# Reading an antibody interface on a 3CxxC-type zinc finger protein

The target is a 3CxxC-type zinc finger protein from *Halomonas*.

Target sequence: MHNTTFQKGMAYLSAAYGTELSRERLAVYWDQLAHMDDDAFLATVKTHVAAQPRFPAVSELREAYRQRCQPQACVHRLPRPRRVDEDNARRVLQNLKTQVRRPCP

Starting Fv, numbered sequentially along each chain: VH: QVQLQQPGAELVQPGTSVRLSCKASGYTFTDYYMHWVKQRPGQGLEWIGEIWTSKGKANYNEKFKTKATLTVDKSSSTAYMQLSSLTSEDSAVYYCTRTPSLSTHFDYWGQGTLVTVSA VL: DIQMTQSPASLSASVGETVTITCRASGNINGMLAWYQQKQGKSPQLLVYNANTLADGVPSRFSGSESGTQYSLKINSLQPEDFGSYYCQHADYFRSTFGSGTKLELK

Here is the predicted structure of the unmutated complex.
């Protein structure tokens, strides 16, 4: 995730919950959230604000992000099967294991 | 418009202390962190530290932790840096500069104060 | 700690030329890099922040780019007012580190 996207998400949270953010707090959230995808992070932040009464803990944002990035949310990264045979099906399943375990883009 | 006003020069004796000022205007003082940067003649830029203007809490480059003390006066929108135990190595231009509270870049700079430490 | 290696230390060029100044970070800085211009006897001025965002009022002949841990400032069609010193800066929420600087001189 680009730091500019993080700044946007944290500004949104600050405005939504009336929270002034210290450098130390920003550093911890950045350290724990910087691996996230830009669009998925912003969507996670907005979903939290719409549903929750309080400023999110790091763990709440990480859990919501992980649920958004469940395998079914990321199926667009799966290879398109052209035909199915035993060897081809085995290769596709191996690719699914590798790609499905990746974070959302 | 945004201004960071610094005195142009300070002539000081070795072993003394000096307090440098940086008066902010044209923006909400407590929405920005204030930073201080050192530049010796013909040399590069060196970050000294930052201060959280709303709370008065400072964070220092380890190199300057015993040399510099950062404070603010919110009522006058003024940041201060005290330099202690002055030596010739402290002769430099000192800039104040600000960062938006959620960002890390310096968007406006003062004109700098030239500190000259001479016997 | 992240170290910034800025190059070249000095550069001579003519008006109308295109030049590139680089900074390499010793680790991943996620685009948290800014570029500053300092004219002789003046304070630094922000040119680019977040690696590639042009600051307000900066001419479009300036651009920043990111490739891995390498960051570049490009100045297309140099003007007489572009000569001076250039610094990159990395900062996180605790500290700031400047590159050593590049002096851009008229050939």
């Amino acid at each position: 995730m680009h730091n500019t996207t993080f700044q946007k998400g944290m500004a949104y949270l600050s405005a939504a919950y009336g929270t002034e953010l210290s450098r130390e707090r920003l550093a911890v959230y950045w350290d724990q959230l910087a691996h996230m995808d830009d669009d998925a992070f912003l969507a996670t932040v907005k979903t939290h604000v719409a549903a929750q009464p309080r400023f999110p803990a790091v763990s709440e944002l990480r859990e919501a992000y992980r649920q958004r990035c469940q395998p079914q949310a990321c199926v667009h990264r799966l290879p398109r099967p052209r035909r199915v045979d035993e060897d081809n099906a085995r290769r596709v399943l191996q690719n699914l294991k590798t790609q499905v375990r990746r974070p959302c883009p | 418009q945004v201004q960071l006003q610094q005195p142009g020069a300070e002539l000081v004796q070795p072993g003394t202390s000096v307090r440098l000022s940086c008066k902010a205007s044209g923006y909400t003082f407590t929405d920005y962190y204030m930073h201080w940067v050192k530049q010796r003649p013909g040399q590069g830029l060196e970050w000294i530290g930052e201060i959280w203007t709303s709370k008065g809490k400072a964070n220092y480059n380890e190199k300057f932790k015993t040399k510099a003390t950062l404070t603010v006066d919110k009522s006058s929108s003024t940041a201060y840096m005290q330099l202690s135990s002055l030596t010739s190595e402290d002769s430099a231009v000192y800039y104040c500069t600000r960062t938006p509270s959620l960002s890390t870049h310096f968007d406006y700079w003062g004109q700098g104060t030239l500190v000259t430490v001479s016997a | 700690d992240i170290q910034m290696t800025q190059s070249p230390a000095s550069l001579s060029a003519s008006v109308g030329e295109t030049v590139t100044i680089t900074c390499r970070a010793s680790g991943n800085i996620n685009g948290m890099l800014a570029w500053y211009q300092q004219k002789q006897g003046k304070s630094p001025q922000l040119l680019v922040y977040n690696a590639n965002t042009l600051a307000d009022g900066v001419p479009s002949r300036f651009s920043g780019s990111e490739s891995g841990t390498q960051y570049s400032l490009k100045i297309n069609s140099l003007q007489p007012e572009d000569f001076g010193s250039y610094y990159c800066q990395h900062a996180d929420y605790f500290r700031s580190t400047f590159g050593s600087g590049t002096k851009l001189e008229l050939k």

Every structure and every change in binding described below is computed, by a model that judges predicted interfaces; nothing here has been measured.

## VL Tyr93 and the CDR-H2 surface

Round 1 pairs VH p.Trp52Phe with VL p.Tyr93Leu. The pair is strongly disfavored by the calculation, so the starting design remains the reference. There, VH Trp52 in CDR-H2 hydrogen-bonds to target Glu20 and packs on Glu20 and Ser22. VL Tyr93 in CDR-L3 hydrogen-bonds to target Asn3 and packs on Phe6, Arg23, Leu26, Ala27 and Trp30. The variant's pose is too uncertain to read new contacts from. Leucine is greasy enough for this patch, but it has neither the ring nor the hydroxyl of tyrosine, which may be the problem.

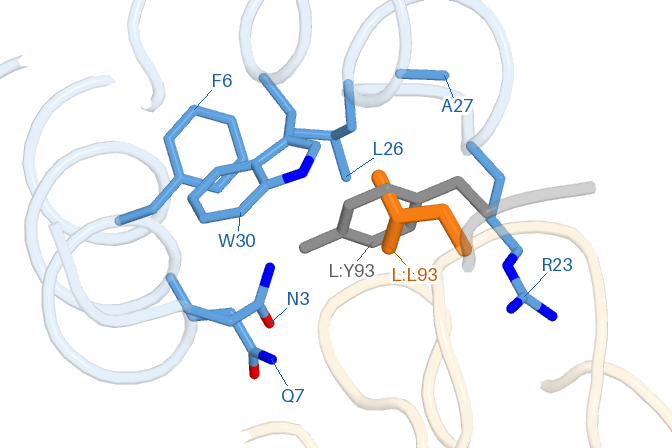
VL p.Tyr93Leu beside target residues Phe6, Leu26, Ala27 and Trp30, with the old side chain in gray, the new one in orange and the target in blue. Throughout, dashed lines are the polar contacts of just the one model drawn; the discussion ignores those that don't recur across predictions.

Round 2 combines VH p.Glu50Tyr, p.Trp52Tyr and p.Ser103Gln with VL p.Tyr93Asp. The set is predicted to bind far worse, and the reference stands. In the reference, VH Glu50 forms a salt bridge with target Arg23, and the backbone of VH Ser103 hydrogen-bonds to the same arginine. No reliable pose shows what replaces these contacts. One likely difficulty is Asp93, which would put a small charged group among largely nonpolar target residues.

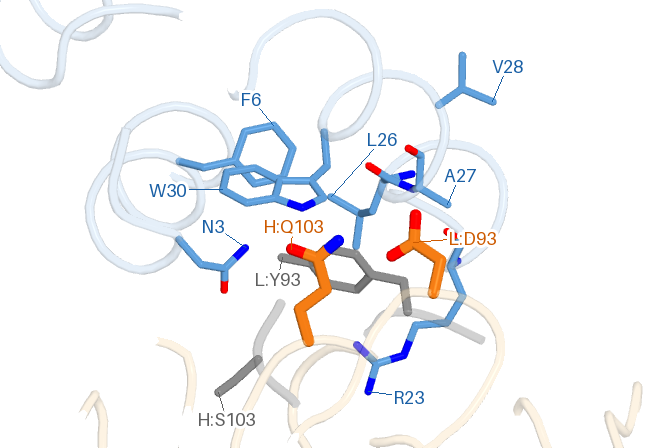
VL p.Tyr93Asp and VH p.Ser103Gln, laid onto the earlier design's pose, near target residues Phe6, Arg23, Leu26 and Trp30.

Round 3 keeps VH p.Glu50Tyr and VL p.Tyr93Asp, but joins them to VH p.Trp52His and p.Ser101Gln. Again the predicted effect is strongly negative, and nothing is carried forward. VH Ser101 starts with a backbone hydrogen bond to target Arg23, and its fate is unclear because the model cannot settle the complex. Tyrosine at VH 50 has no negative charge to pair with Arg23, a plausible part of the loss.

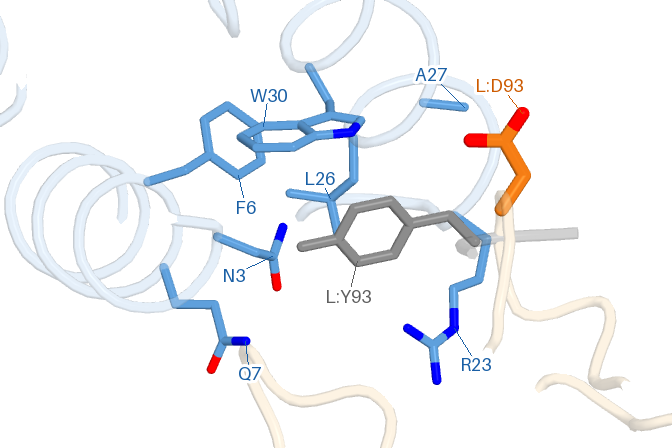
VL p.Tyr93Asp, laid onto the earlier design's pose, near target residues Asn3, Phe6, Arg23 and Trp30.

Round 4 stays within VL, with p.Asn30Ala and p.Tyr93Arg. The calculation disfavors this pair by a large margin, so the reference is unchanged. VL Asn30, in CDR-L1, had packed on target Trp30. With no dependable pose, the new contacts are unknown, but Arg93 would probably bring a positive charge close to target Arg23, which is also positive.

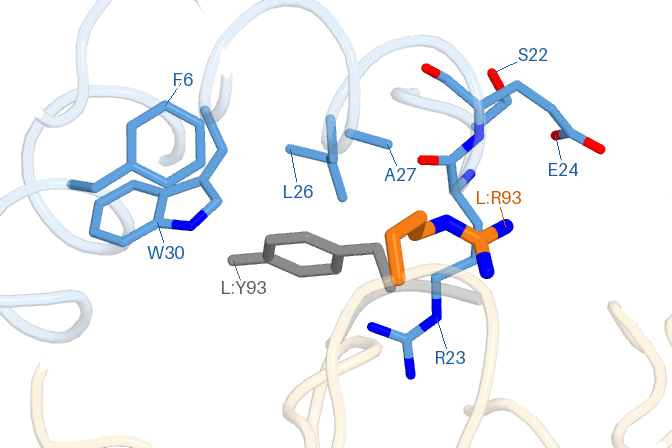
VL p.Tyr93Arg, laid onto the earlier design's pose, near target residues Phe6, Arg23, Leu26 and Trp30.

## CDR-H1 and CDR-H3 around target Arg23

Round 5 edits two VH positions, p.Tyr33Asp and p.Ser101Gly. The result is predicted to bind far worse, and the reference holds. The side chain of VH Tyr33, in CDR-H1, hydrogen-bonds to the backbone of target Arg23 and also packs on that residue. The variant's interface cannot be placed with confidence. Aspartate has the charge to attract an arginine but little bulk to pack against it, which may be why the swap fares poorly.

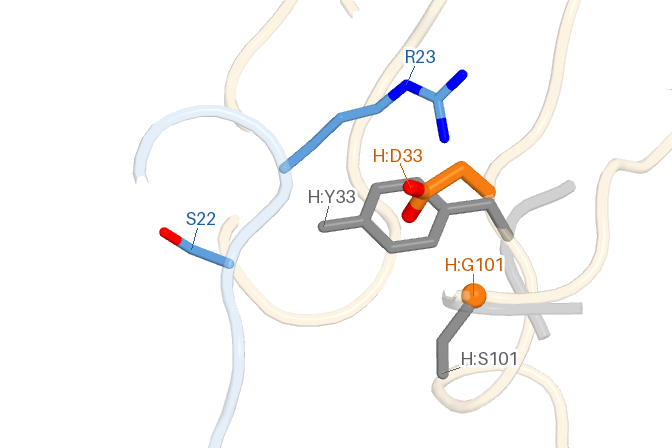
VH p.Tyr33Asp and p.Ser101Gly near target residues Ser22 and Arg23.

Round 6 introduces VH p.Tyr33Lys with VL p.Asn30Lys, p.Tyr93Lys and p.Phe94Val. The predicted effect is strongly negative, and the set is dropped. VL Phe94 had packed on target Ala27, next to the patch covered by Tyr93. The model gives no firm picture of the new contacts. Lysine at VL 93 probably suits that mostly nonpolar patch badly, though four simultaneous edits hide their separate effects.

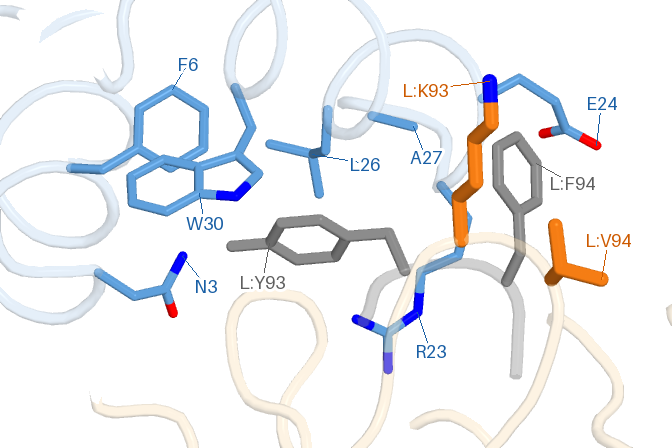
VL p.Tyr93Lys and p.Phe94Val, laid onto the earlier design's pose, near target residues Phe6, Leu26, Ala27 and Trp30.

Round 7 moves along CDR-H3 with VH p.Leu102His and p.Ser103Asn. Strongly disfavored by the calculation, the pair leaves the reference as it was. VH Leu102 packs on target Ala11 and Leu26, a small nonpolar site. What histidine does there is not resolved, but its more polar ring is likely a poorer match.

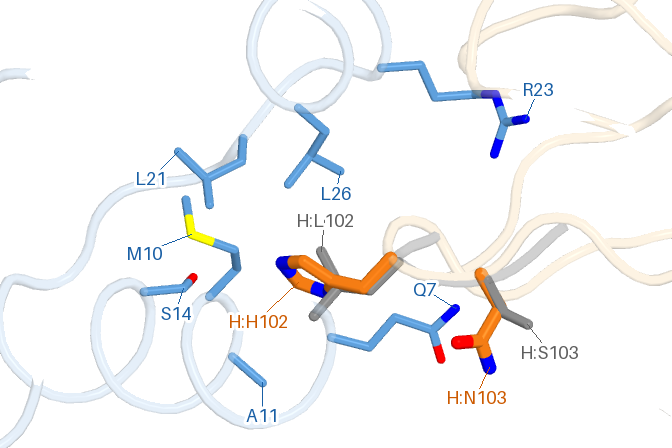
VH p.Leu102His and p.Ser103Asn near target residues Ala11, Arg23 and Leu26.

## CDR-H2 at Glu20 and CDR-L1 at Trp30

Round 8 joins VH p.Ser54Lys to VL p.Met32Trp. This pair is predicted to bind better, and both edits enter the reference. VH Ser54 had hydrogen-bonded to target Glu20; Lys54 packs on it and forms a salt bridge. VL Met32 had packed on target Asn3 and Trp30, while Trp32 also reaches Phe6 and Gln7. VL Asn30 gains hydrogen bonds to Met1 and Asn3 of the target. There are costs: VH Trp52 no longer packs on Glu20, VH Ser101 loses its bond to Arg23, and VL Tyr93 loses its bond to Asn3. Opposite charges and a larger aromatic surface plausibly outweigh them, but the round cannot say which edit matters more.

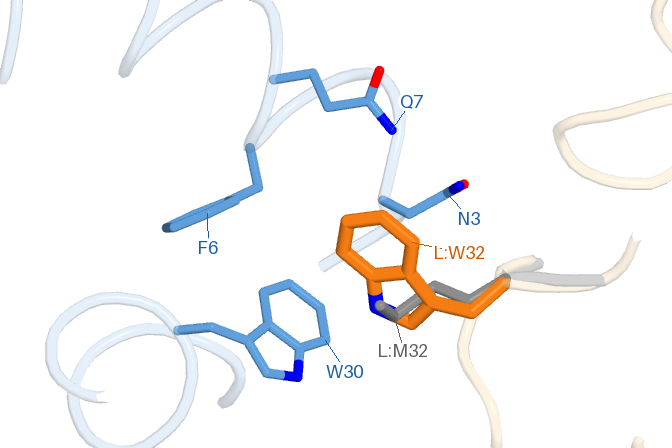
VL p.Met32Trp near target residues Asn3, Phe6, Gln7 and Trp30, with the old binder laid onto the new pose.

Round 9 tests VH p.Leu102Ile with VL p.Tyr93Val. It is predicted to bind far worse than the new reference, which stays. Ile102 keeps target Ala11 and Leu26 and adds Gln7. Val93 keeps only Leu26 and Ala27, giving up Phe6, Arg23 and Trp30. New hydrogen bonds from VH Thr99 to Arg23 and from VH Ser103 to Gln7 do not rescue the prediction. Valine is probably too small to cover the surface that tyrosine does.

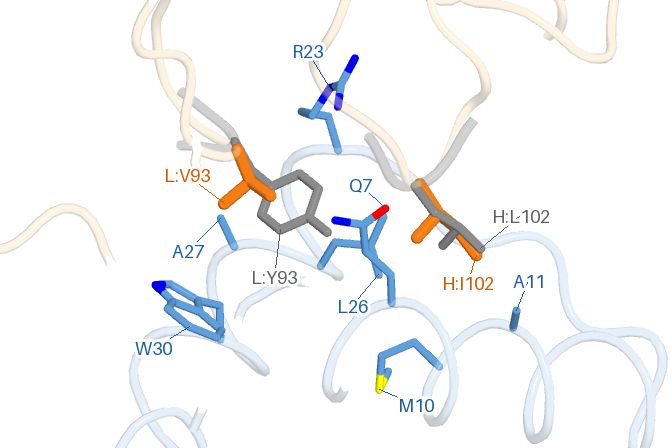
VL p.Tyr93Val and VH p.Leu102Ile near target residues Gln7, Ala11, Leu26 and Trp30.

Round 10 brings together VH p.His35Asp, p.Trp52Asn and p.Thr99Glu with VL p.Trp32His. The predicted effect is strongly negative, and the edits are set aside. VH His35 and Thr99 only graze target Arg23 in the reference, whereas VH Trp52 packs on Ser22 and VL Trp32 covers four target residues. No trustworthy pose emerges. Histidine's smaller, more polar ring probably covers less of the VL Trp32 site.

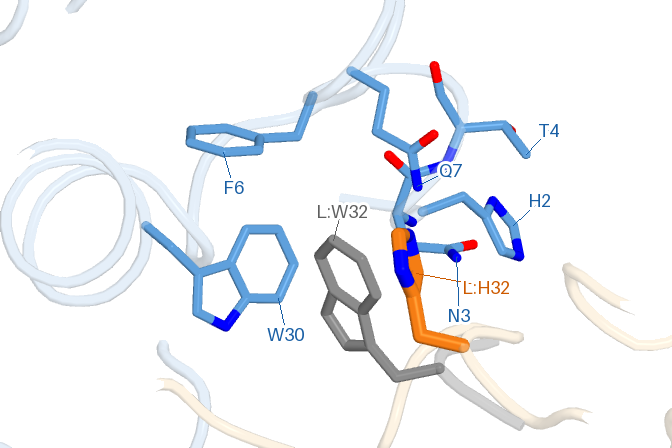
VL p.Trp32His, laid onto the earlier design's pose, near target residues Asn3, Phe6, Gln7 and Trp30.

## CDR-L2 and its neighbors

Round 11 pairs VH p.Thr104Ile with VL p.Asn50Asp. The calculation disfavors it plainly, though not drastically, and the reference remains. VL Asn50, in CDR-L2, hydrogen-bonds to target Asn3 and Gln7 and packs on Thr4. Asp50 keeps Thr4, now with a hydrogen bond, but loses the other two partners. VH residue 104 is marginal before and after. An uncharged amide may simply suit this polar corner better than a carboxylate.

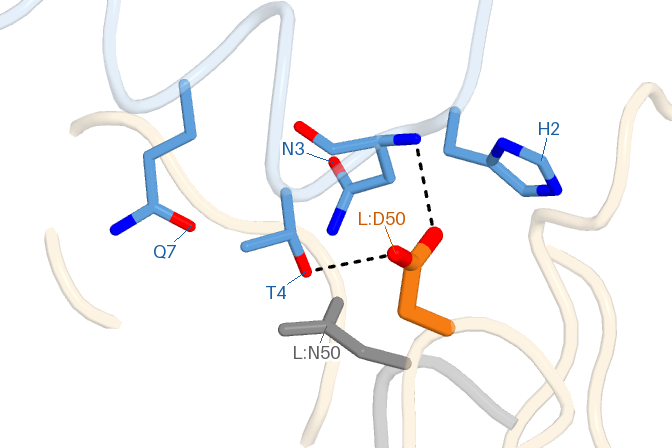
VL p.Asn50Asp near target residues Asn3, Thr4 and Gln7.

Round 12 takes VH p.Trp52Tyr together with VL p.Asn30Glu, p.Asn50Leu and p.Asp92Arg. This set is predicted to bind far worse, so none of it is kept. VL Asp92 uses its backbone to hydrogen-bond to target Arg23. The new arrangement cannot be read, but Arg92 would likely set like charges near each other.

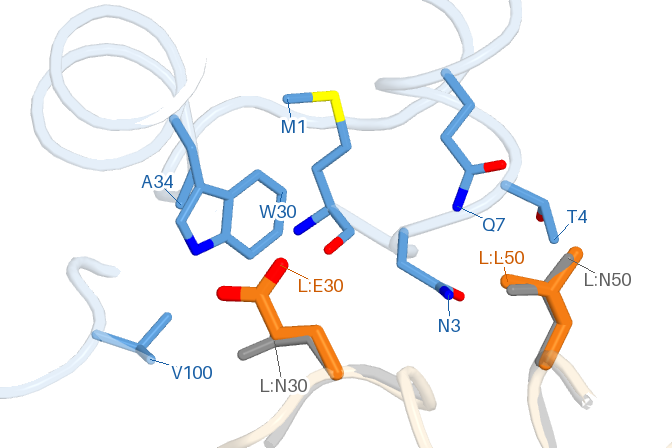
VL p.Asn30Glu and p.Asn50Leu, laid onto the earlier design's pose, near target residues Asn3, Thr4, Gln7 and Trp30.

## CDR-L1 and the tip of CDR-H3

Round 13 changes VH p.Leu102Val and p.Ser103Phe, and VL p.Asn30Asp and p.Trp32Met. The calculation disfavors the combination strongly, and the reference persists. Val102 gains target Gln7 and Met10 but loses Leu26. Phe103 keeps the backbone bond to Arg23 and packs on Gln7. In VL, Asp30 loses its bond to Met1, and Met32 touches only Asn3. The reduced aromatic cover at VL 32 is a reasonable suspect, not an isolated cause.

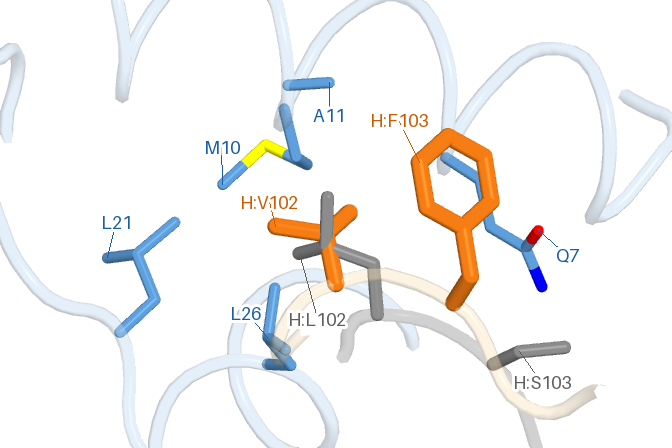
VH p.Leu102Val and p.Ser103Phe near target residues Gln7, Met10, Ala11 and Leu26.

Round 14 alters VH p.Tyr33Ala and three neighbors in VL, p.Asn30Phe, p.Gly31Leu and p.Trp32Arg. It is predicted to bind far worse, and the reference is retained. VL Gly31 had offered a backbone hydrogen bond to target Asn3, beside the contacts of Asn30 and Trp32. Their replacements have no settled positions. Arginine lacks tryptophan's aromatic surface, which probably hurts at VL 32.

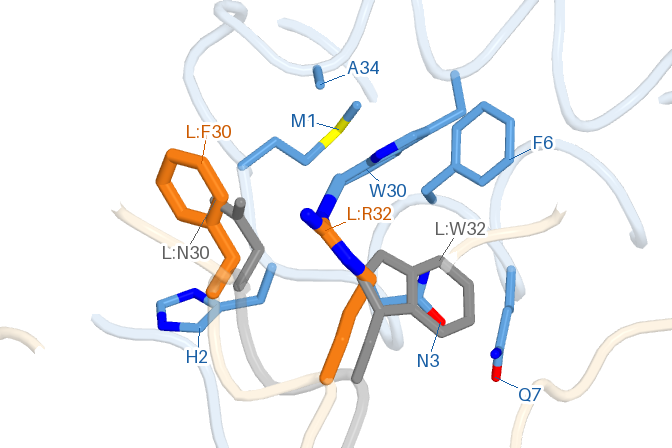
VL p.Asn30Phe and p.Trp32Arg near target residues Met1, Asn3, Phe6 and Trp30.

Round 15 couples VH p.Trp52Tyr with VL p.Asn50Tyr. The predicted effect is negative, if less severe, and the pair is not adopted. Tyr52 gives up target Ser22 and merely grazes Glu20. Tyr50 packs on Asn3, Thr4 and Gln7, but retains a hydrogen bond only to Gln7. VH Leu102 and VL Tyr93 each gain a bond to Gln7 as well, so the contacts do not clearly explain the decline.

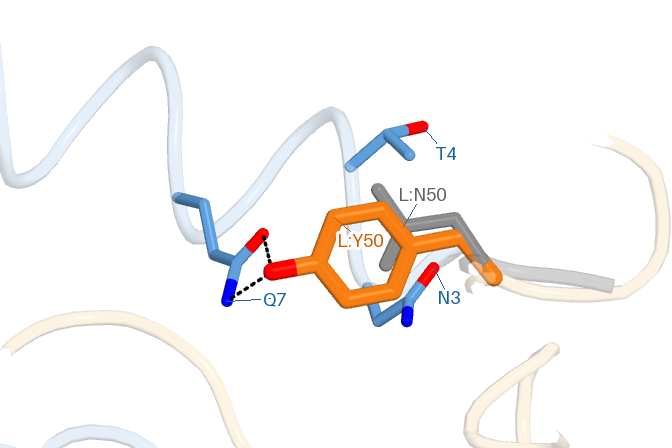
VL p.Asn50Tyr near target residues Asn3, Thr4 and Gln7.

## The charged and nonpolar sides of Arg23

Round 16 sets VH p.Tyr33Arg beside VL p.Phe94Val. The calculation finds it about equal to the reference, which is therefore kept. Arg33 still packs on target Arg23 despite the like charge, and hydrogen-bonds to the backbone of Leu21. Val94 has only a marginal contact with Ala27. VH Ser103 gains a bond to Gln7, while VL Asp92 loses its bond to Arg23 and VL Tyr93 its packing on Trp30. Arginine's length may let it compensate for the lost tyrosine.

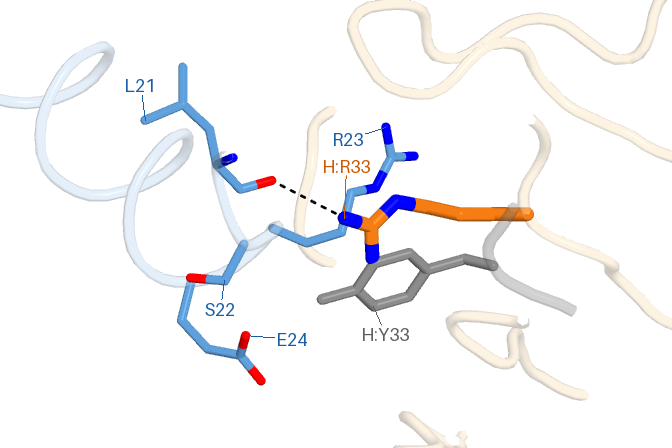
VH p.Tyr33Arg near target residues Leu21, Ser22, Arg23 and Glu24.

Round 17 makes four edits: VH p.Glu50Arg and p.Ser103Val, VL p.Asn30Val and p.Asn50Asp. The set is predicted to bind far worse, and the reference does not move. The pose is too doubtful to trace. Reversing the charge at VH 50 would probably replace attraction to target Arg23 with repulsion.

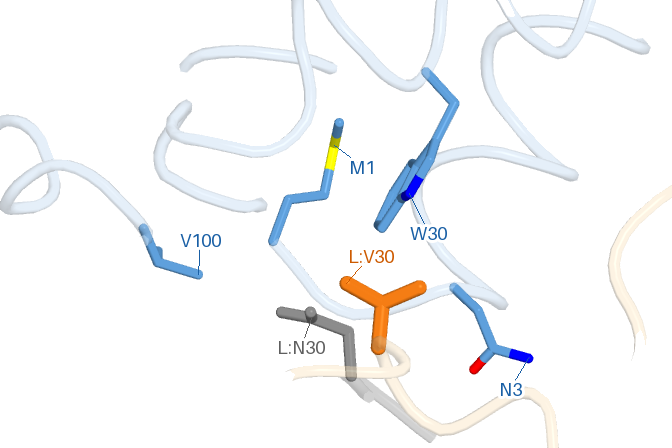
VL p.Asn30Val, laid onto the earlier design's pose, near target residues Met1, Asn3 and Trp30.

Round 18 combines VH p.Pro100Ser, p.Ser101Thr and p.Ser103Gly with VL p.Asn30Lys. The set is favored by the calculation, and all four edits join the reference. Ser100 only grazes target Arg23, Thr101 newly packs on Ser22, and Gly103 preserves the backbone bond to Arg23. Lys30 keeps its backbone pairing with Asn3 and its packing on Trp30, while its side chain bonds to the backbone of Ala34 instead of Met1. VL Asn50 loses its bond to Gln7. Lysine's longer reach may help, but no edit is tested alone.

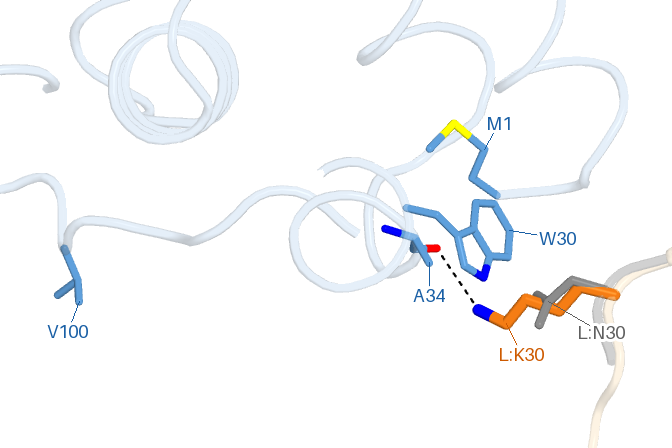
VL p.Asn30Lys near target residues Met1, Trp30 and Ala34.

The best design overall is the one from round 18, which is predicted to bind better than the start, with moderate confidence in its interface. It carries VH p.Ser54Lys, p.Pro100Ser, p.Ser101Thr and p.Ser103Gly, and VL p.Asn30Lys and p.Met32Trp.

Final design: VH: QVQLQQPGAELVQPGTSVRLSCKASGYTFTDYYMHWVKQRPGQGLEWIGEIWTKKGKANYNEKFKTKATLTVDKSSSTAYMQLSSLTSEDSAVYYCTRTSTLGTHFDYWGQGTLVTVSA VL: DIQMTQSPASLSASVGETVTITCRASGNIKGWLAWYQQKQGKSPQLLVYNANTLADGVPSRFSGSESGTQYSLKINSLQPEDFGSYYCQHADYFRSTFGSGTKLELK

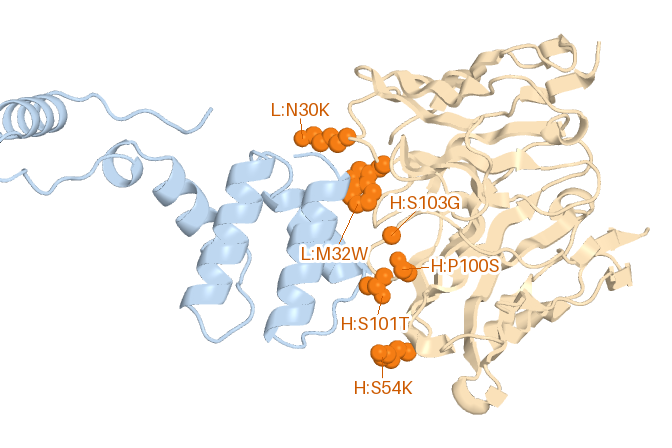
The whole final complex, with the target in pale blue, the binder in pale orange and the side chains that differ from the start as orange spheres.

## What this target wants from a binder

The predictions favor a tyrosine at VL 93, set against target Phe6, Arg23, Leu26, Ala27 and Trp30. Leucine, valine, aspartate, arginine and lysine all appear in sets that fare far worse, though always with other edits. They also favor a broad aromatic at VL 32: tryptophan arrives in a better design, while sets with histidine, arginine or a return to methionine do much worse.

Charge should complement the target. An acid at VH 50 faces Arg23, and sets with tyrosine or arginine there fall sharply. Lysine at VH 54 answers Glu20, and the untested Lys57 of VH pairs with Glu24. At VH 33, a side chain large enough to pack on Arg23 looks useful; arginine holds even alongside VL p.Phe94Val, but sets with aspartate, alanine or lysine do not.

Keeping VH Trp52, VH Leu102 and VL Asn50 is the safer choice, since every set that changes them is predicted to do worse, although none is changed alone. VH 103 contributes mainly through its backbone, and glycine is accepted there. Lysine at VL 30 belongs to the best design but also to a poor set in round 6, so its value depends on its company or remains unproven. Above all, the predictions advise against placing charge in the nonpolar patch at VL 93 or a positive charge at VH 50.